Q: A lone tryptophan sits amid the site on this target, an HU family DNA-binding protein from Balneolaceae. The target sequence is: MNTDDLVDRLTENWDLSREECREMLDTIVQNMCDNLAQGNDFTIPELGTFGTHTREKHKSYNPHYEKYLMLPPKRVVDFDAAKNLEDYLKYLGIEDES

The starting antibody Fv is: VH: QVQLVQSGAEVKKPGSSVKVSCKASGGSLAFSRISWVRQAPGQGLEWMGWIIPMLGKTNYAQKFQGRVIITADESSNTAYMELNSLKSEDTAVYYCAKVTVTPEYEGGRRRRRMGMIWGQGTMVTVSS VL: DIVLTQTPLSLPVSLGDQASISCRSSQSLVNSDGKTYLHWYLQKPGQSPKLLIYKVSNRASGVPDRFSGSGSGTDFTLKISRVEAEDLGVYFCSQIGDDKIWTFGAGTKLELK

In silico complex, binder last:
């Protein structure tokens, strides 16, 4: 499913034009990105919570330079699935198939 | 199958406020667009506004801007419409409504068919 | 703002008649996505409205095939091929589009002669 397919589904579920639904989707994505950039979590009900953590600076061997380089700290995105999504996936029949 | 059940009839005095509830069962309101529409006795339908609870996004008809507040509580699966500074012309039946989408097979093809669910209506009478 | 004008405002019929109701808009209802969000509803006395036809010509779930919708641009028509007693009531057209405003016509009362 791509962005265009998602927008089509929104027009059906909301009975709003495609342009309006795309604008709302763009707003969701922008707000999500902005919150993550500020170190805030972003929760989508029934799906889960996006957050960040900082991976500290550390040494890593670089084969090109044949030496260890100090890699800078960076913010890494995390995702924690909502409980009801985990339960939904857990109780699908895929684990019961032989 | 989603159902919308509204709070009971109310009698209010001019200048007061009313808050009508719209509770969903059989489905979550979180991703829905919930609309509020009223109908004065013997009159047509008049749109007041809508909310998309997941976004906290509201859109109000200009006539009601500044007097109407539409909210939702996802934990109770309930939408609310509050109308302030009531006047006698606000006497009406107030409805909540939402679009539904039903997958169906028609002529061997899968298609998605629009439906709509309305609450039963809440009579609000404004009199001195 | 878009205005929807329904004609006639009252339509007396006998059971078994064909009925035709018009909805005309003050401007084109073709939205930026090329679609027309023109819908038809029936409201029976003491009941909430019920969706009959969506996006001009599509029947909602459970709606009999004696109901059909047609039109484009500014002119739209709802037809009932054979009126039954359960079809009596008030019919509304509505639109919602790029402006996000849900607009209703004034209604057409379908009643027995």
């Amino acid at each position: 499913m791509n962005t265009d397919d998602l927008v089509d589904r929104l027009t059906e579920n909301w009975d709003l034009s495609r342009e309006e639904c795309r604008e709302m989707l763009d707003t969701i994505v922008q707000n999500m990105c902005d919150n993550l950039a500020q170190g805030n979590d972003f929760t989508i009900p029934e799906l889960g919570t996006f957050g960040t953590h900082t991976r500290e600076k550390h040494k890593s061997y670089n084969p090109h330079y044949e030496k260890y380089l100090m890699l800078p700290p960076k913010r890494v995105v995390d995702f924690d699935a909502a409980k009801n999504l985990e339960d939904y996936l857990k109780y699908l029949g895929i684990e019961d198939e032989s | 199958q989603v159902q919308l059940v509204q709070s009971g009839a109310e009698v209010k005095k001019p200048g007061s406020s009313v808050k009508v509830s719209c509770k969903a069962s059989g489905g979550s309101l979180a991703f829905s667009r919930i609309s509020w529409v009223r109908q004065a006795p013997g009159q047509g339908l008049e749109w007041m506004g809508w909310i998309i609870p997941m976004l906290g996004k509201t859109n109000y008809a200009q006539k009601f801007q500044g007097r109407v507040i539409i909210t939702a509580d996802e934990s109770s699966n309930t939408a609310y419409m509050e109308l302030n500074s009531l006047k006698s012309e606000d006497t009406a039946v107030y409805y909540c409504a939402k679009v539904t989408v039903t997958p169906e097979y028609e002529g061997g093809r899968r298609r998605r068919r629009m439906g709509m669910i309305w609450g039963q209506g809440t009579m609000v009478t404004v009199s001195s | 703002d878009i205005v929807l004008t329904q004609t006639p405002l009252s339509l007396p019929v006998s059971l078994g008649d064909q009925a035709s109701i018009s909805c005309r808009s003050s401007q084109s209802l073709v939205n930026s996505d090329g679609k027309t969000y023109l819908h038809w509803y029936l409201q029976k006395p003491g009941q909430s409205p019920k969706l009959l036809i969506y996006k001009v010509s599509n029947r909602a779930s459970g709606v009999p095939d004696r109901f059909s919708g047609s039109g484009s641009g500014t002119d739209f028509t709802l037809k009932i091929s054979r009126v039954e007693a359960e079809d009596l009531g008030v019919y509304f057209c509505s639109q919602i589009g790029d402006d996000k405003i849900w607009t209703f016509g004034a209604g057409t009362k379908l009643e027995l002669k």

How does it meet that tryptophan?

A: Numbering sequentially along each chain, that is target Trp14. Heavy-chain Phe31 and Arg33 hydrogen-bond to it, and heavy-chain Ile52 rests against it. CDR-H2 covers the target's hydrophobic Met24 and Ile28, while the light chain faces the largely polar stretch from Asp15 to Glu20. All structures and outcomes here come from comparing predicted interfaces, not from measurement. Residues without a heavy-chain or light-chain label are the target's.

Q: What does light-chain His39Tyr + Asp98Tyr do?

A: It scores below the start. Light-chain His39 and Asp98 hydrogen-bond to Asp15 and Ser17, respectively. Bulky tyrosines may not preserve those bonds, but the candidate has no reliable pose to check.

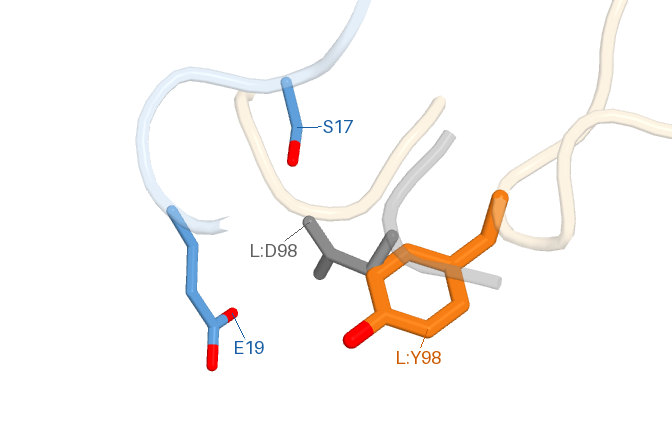
Light-chain Asp98Tyr beside Ser17 and Glu19, with the old side chain gray, the new one orange and target residues blue. Throughout, dashed lines are the polar contacts of just the one model drawn; a bond that most other predictions lack is treated as absent in the text.

Q: And heavy-chain Ala30Leu + Val99Lys?

A: The pair is expected to hurt. Heavy-chain Ala30 has no consistent contact to lose, while heavy-chain Val99 lies against Asp15. Lysine might complement that acid yet be too long for the space; with the new placement uncertain, neither swap can be blamed.

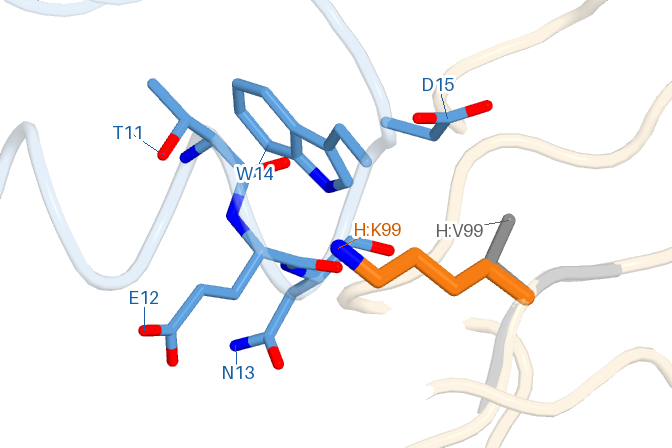
Heavy-chain Val99Lys, overlaid on the earlier pose, near target residues Thr11 through Asp15.

Q: What about heavy-chain Met114Lys + light-chain Tyr37Lys?

A: The calculation disfavors it. Both original side chains touch Asp15, and the tyrosine also covers Leu16 and Ser17. No dependable pose emerges, but positive charge may be a poor substitute for that packing.

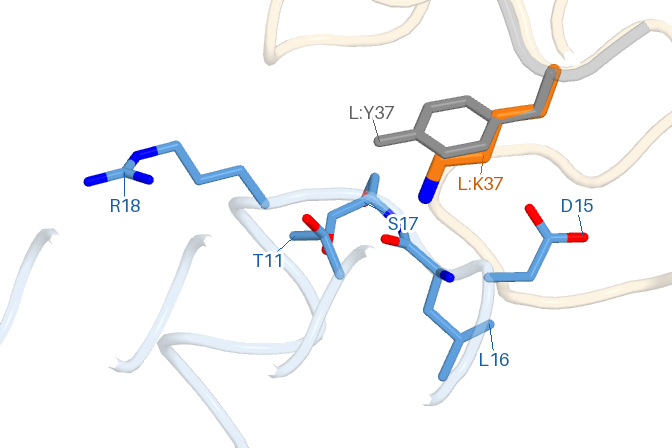
Light-chain Tyr37Lys, overlaid on the earlier pose, beside Asp15, Leu16 and Ser17.

Q: How does heavy-chain Ser28Thr + Tyr105Glu fare?

A: It scores about level, so the start remains the incumbent. The serine only grazes Glu46, and neither the tyrosine nor either replacement keeps a contact, which probably explains the indifference.

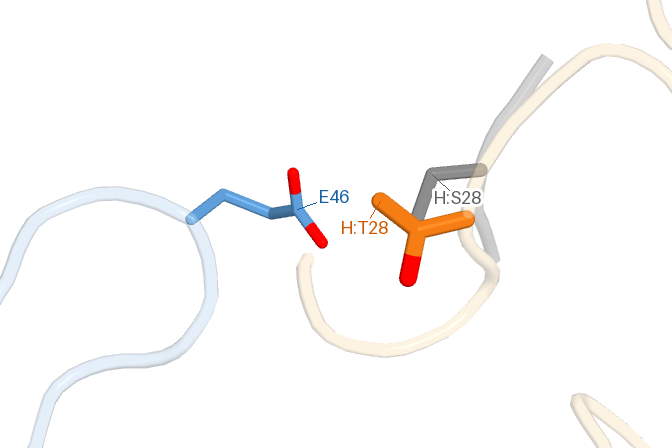
Heavy-chain Ser28Thr near Glu46.

Q: What comes of light-chain Ile96Arg + Asp98Glu?

A: It scores above the start and becomes the incumbent. Light-chain position 96 trades packing against Leu16 for a salt bridge with Glu20. Light-chain position 98 loses its hydrogen bond to Ser17 but also escapes the like charge of Glu19, and light-chain Asp33 lets go of Arg18. Better charge matching plausibly outweighs the losses, though the swaps cannot be credited separately.

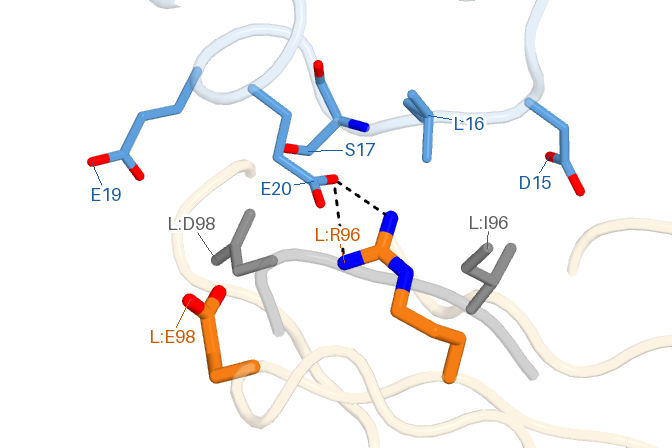
Light-chain Ile96Arg + Asp98Glu with Leu16, Ser17, Glu19 and Glu20.

Q: And heavy-chain Arg33Leu + Arg112Asp?

A: This is expected to hurt. The leucine still touches Trp14 and Leu16 but cannot make arginine's hydrogen bond to the Trp14 backbone. At heavy-chain position 112, aspartate removes a like-charge encounter with Arg9, yet replaces the Glu12 salt bridge with two neighboring acids. Either loss could matter.

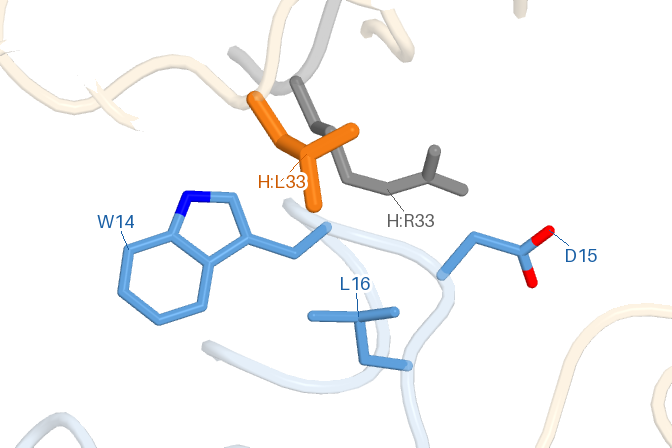
Heavy-chain Arg33Leu beside Trp14, Asp15 and Leu16.

Q: What about heavy-chain Arg112Gln alone?

A: It scores far below the incumbent. The arginine lies against Arg9 and pairs with Glu12; with neutral glutamine, the antibody cannot be placed reliably. That suggests the salt bridge and packing are worth more than any repulsion from Arg9 costs.

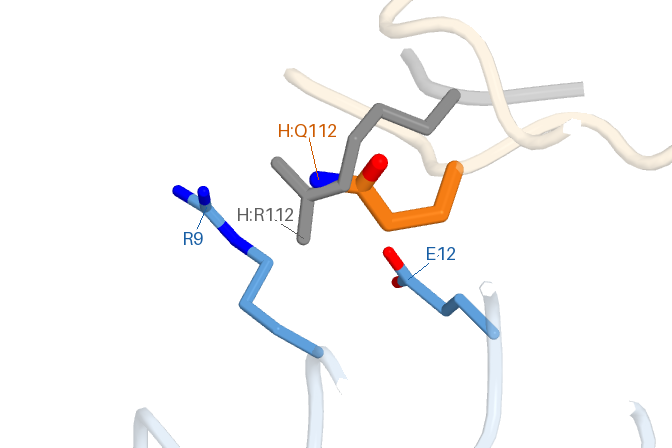
Heavy-chain Arg112Gln, overlaid on the earlier pose, with Arg9 and Glu12.

Q: How about heavy-chain Leu55Ile + light-chain Lys100Ile?

A: The result is essentially a tie, and the incumbent stays. Each isoleucine keeps its predecessor's partners: Met24 and Ile28 for the heavy chain, Glu20 for the light. Added contacts elsewhere, including heavy-chain Met54 against Ile44, bring no clear benefit.

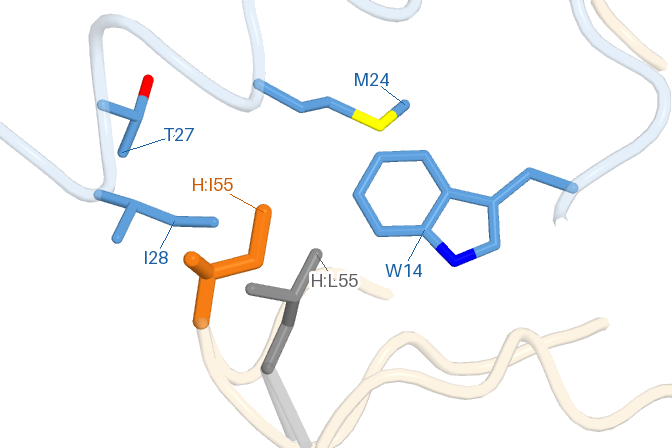
Heavy-chain Leu55Ile among Trp14, Met24, Thr27 and Ile28.

Q: What does heavy-chain Ser32Asp + light-chain Ser32Trp do?

A: It is disfavored by the calculation. The heavy-chain position only brushes Trp14 either way. The light-chain swap turns a hydrogen bond with Glu19 into simple packing, and a carboxylate probably prefers the hydroxyl to a large ring, although the added aspartate could also contribute.

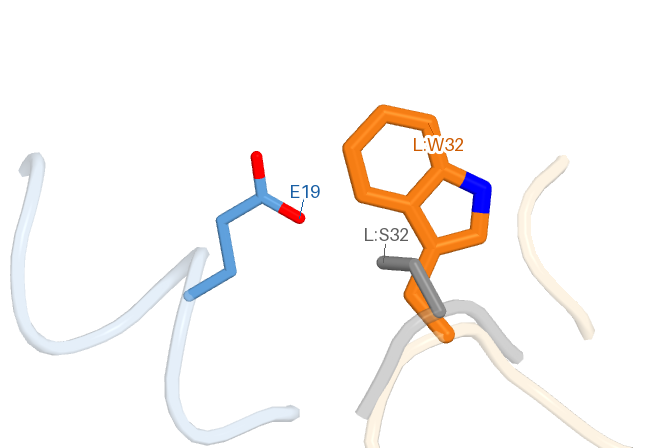
Light-chain Ser32Trp beside Glu19.

Q: And heavy-chain Leu55Val by itself?

A: This swap is expected to help, and it is carried forward. Valine retains Met24 and Ile28 and adds Thr27. Meanwhile, heavy-chain Trp50 gains contact with Met24 and heavy-chain Met54 with Phe42. A shorter hydrophobic side chain may let the whole loop settle more snugly against the helix.

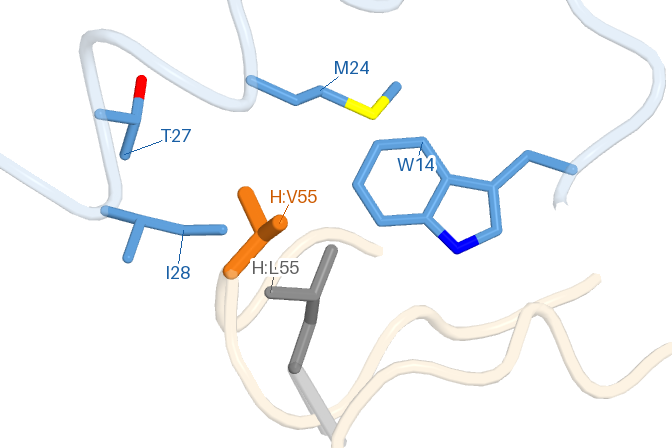
Heavy-chain Leu55Val with Trp14, Met24, Thr27 and Ile28.

Q: What happens with heavy-chain Phe31Glu + light-chain Arg96Tyr?

A: The candidate scores below the new incumbent. Glutamate keeps the backbone hydrogen bond to Trp14 but loses phenylalanine's contact with Ile44. Tyrosine touches Leu16 and Glu20, offering the latter a hydrogen bond in place of a salt bridge, and light-chain Glu98 now sits near Glu19. Both lost hydrophobic cover and poorer charge matching are plausible causes.

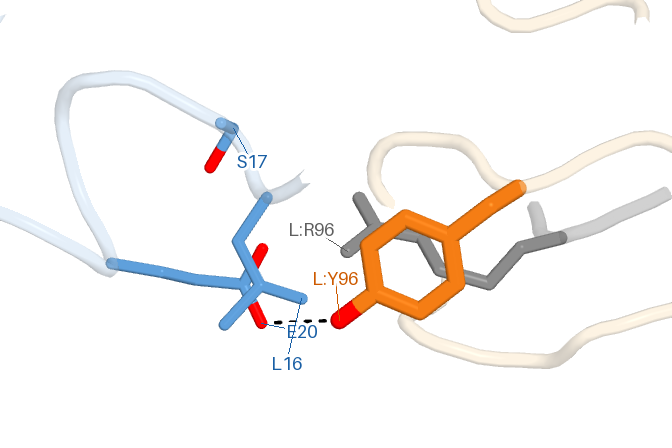
Light-chain Arg96Tyr near Leu16, Ser17 and Glu20.

Q: And heavy-chain Val55Ser + light-chain His39Arg?

A: The calculation disfavors the pair. Serine keeps Ile28 and gains a backbone hydrogen bond with Asn31, but gives up Met24 and Thr27. Arginine turns histidine's hydrogen bond with Asp15 into a salt bridge, while light-chain Tyr37 and Trp102 lose their packing on Asp15 and Leu16, respectively. The polar gains apparently do not repay the lost packing.

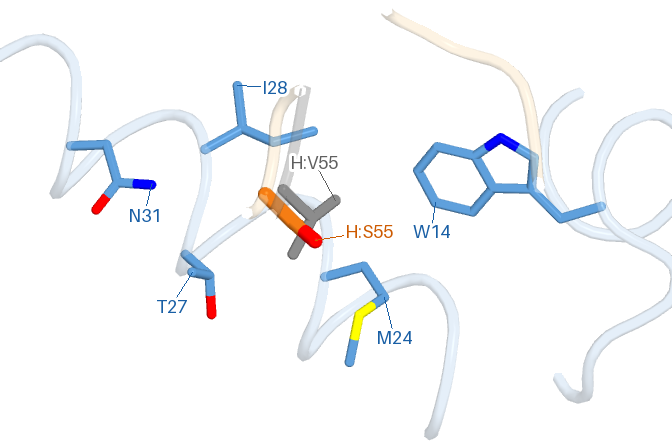
Heavy-chain Val55Ser beside Met24, Thr27, Ile28 and Asn31.

Q: How does heavy-chain Ala30Trp + Val55Ala fare?

A: It is favored and takes over as incumbent. At heavy-chain position 30, alanine touches only Pro45, whereas tryptophan spreads across Phe42, Ile44 and Pro45, a nonpolar patch suited to a broad ring. Heavy-chain Ala55 drops Thr27 but keeps Met24 and Ile28. Heavy-chain Phe31 and Glu74 also reach Pro45, and heavy-chain Met54 exchanges Phe42 for Trp14. The ring is a tempting explanation, but the swaps arrive together.

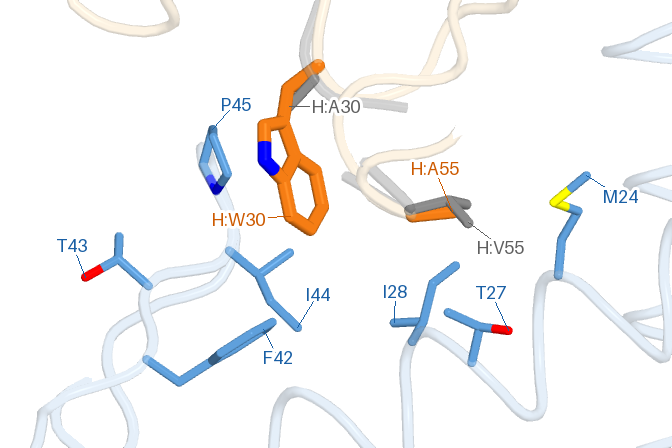
Heavy-chain Ala30Trp + Val55Ala with Met24, Thr27, Ile28, Phe42, Ile44 and Pro45.

Q: What about heavy-chain Arg33Gly + light-chain His39Trp?

A: It is expected to hurt badly. Glycine removes a side chain that bonds to the Trp14 backbone and lies against Trp14 and Leu16. Tryptophan puts bulk where histidine bonds to Asp15. The prediction finds no trustworthy pose, perhaps because two holds on the same target loop are disturbed.

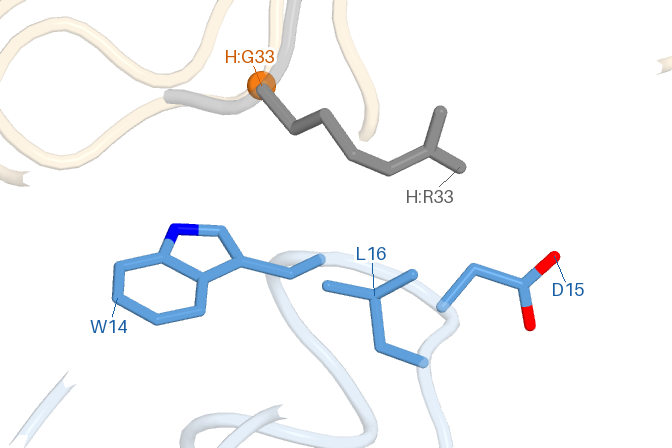
Heavy-chain Arg33Gly near Trp14, Asp15 and Leu16.

Q: And heavy-chain Ser28Arg + light-chain Asp33Val?

A: It scores much the same, so neither swap is kept. Arginine rests against Glu46, which serine barely reaches, while valine loses aspartate's contact with Ser17 and heavy-chain Trp30 slips off Ile44. These changes may be minor or may cancel.

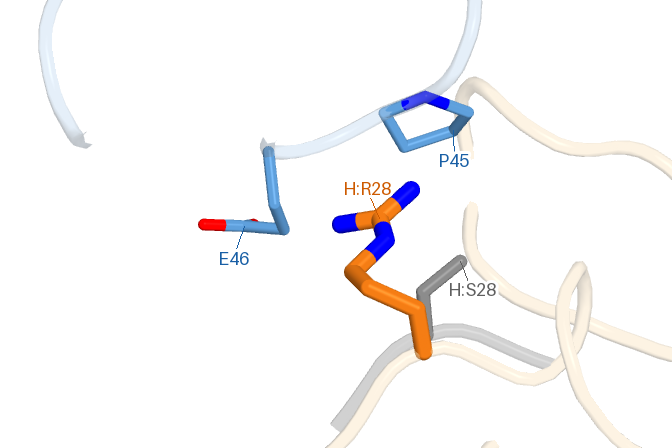
Heavy-chain Ser28Arg beside Pro45 and Glu46.

Q: What does heavy-chain Ala55Leu + light-chain Arg96His give?

A: A candidate that scores far below the incumbent. Leucine touches Met24 and Ile28 just as alanine does, but heavy-chain Trp30 loses Phe42 and Ile44, and heavy-chain Met54 loses Trp14. Histidine bonds to the Asp15 backbone instead of pairing with Glu20. Extra bulk and the missing salt bridge could both be responsible, despite new hydrogen bonds elsewhere.

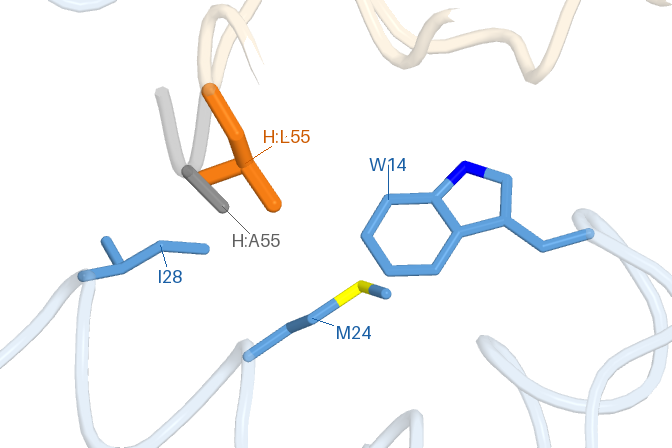
Heavy-chain Ala55Leu among Trp14, Met24 and Ile28.

Q: How about heavy-chain Met54Phe + Arg112His?

A: That is disfavored. Phenylalanine keeps Ile28 and leaves Trp14 for Phe42 and Ile44, exactly the contacts heavy-chain Trp30 loses, so the rings may compete. Histidine offers Glu12 a hydrogen bond and packing, but no salt bridge.

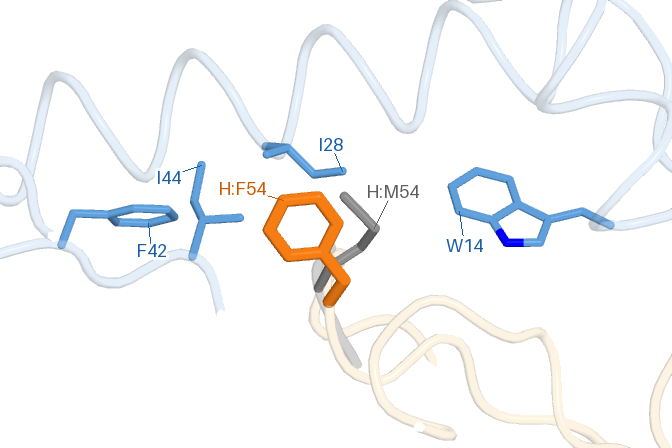
Heavy-chain Met54Phe with Trp14, Ile28, Phe42 and Ile44.

Q: Which design comes out best overall?

A: The one carrying heavy-chain Ala30Trp + Leu55Ala and light-chain Ile96Arg + Asp98Glu relative to the start. It scores far above the starting antibody, with a confidently predicted interface. Its sequence is: VH: QVQLVQSGAEVKKPGSSVKVSCKASGGSLWFSRISWVRQAPGQGLEWMGWIIPMAGKTNYAQKFQGRVIITADESSNTAYMELNSLKSEDTAVYYCAKVTVTPEYEGGRRRRRMGMIWGQGTMVTVSS VL: DIVLTQTPLSLPVSLGDQASISCRSSQSLVNSDGKTYLHWYLQKPGQSPKLLIYKVSNRASGVPDRFSGSGSGTDFTLKISRVEAEDLGVYFCSQRGEDKIWTFGAGTKLELK

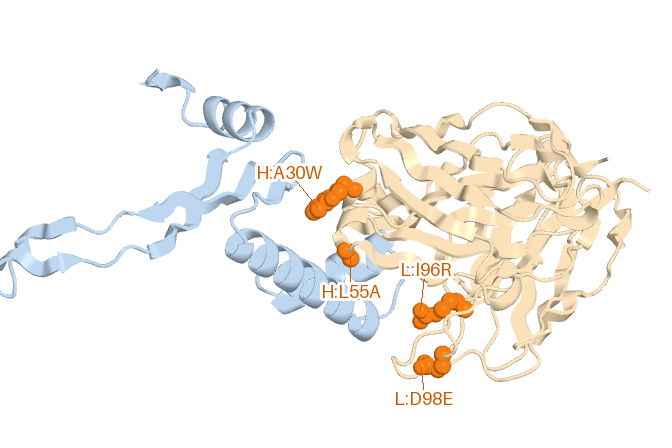
The whole final complex, with the target pale blue, the binder pale orange and side chains that differ from the start as orange spheres.

Q: So what does this target want from a binder?

A: The predictions favor hydrophobic cover with precisely placed charges. That means a broad aromatic at heavy-chain position 30 over Phe42, Ile44 and Pro45, supported by heavy-chain Phe31, and a small nonpolar side chain at heavy-chain position 55 against Met24 and Ile28. Arginine is preferred at heavy-chain position 112 for Glu12 and at light-chain position 96 for Glu20. Around Trp14 and its adjoining loop, they favor keeping heavy-chain Arg33 and light-chain Tyr37 and His39.

They disfavor giving up either salt bridge, setting acids beside Glu12 or Glu19, and adding positive charge near Asp15 at the expense of packing. A competing ring at heavy-chain position 54, or a bulky or polar residue at heavy-chain position 55, also looks unhelpful. Only heavy-chain positions 55 and 112 have evidence from single swaps; the other preferences are inferred from pairs.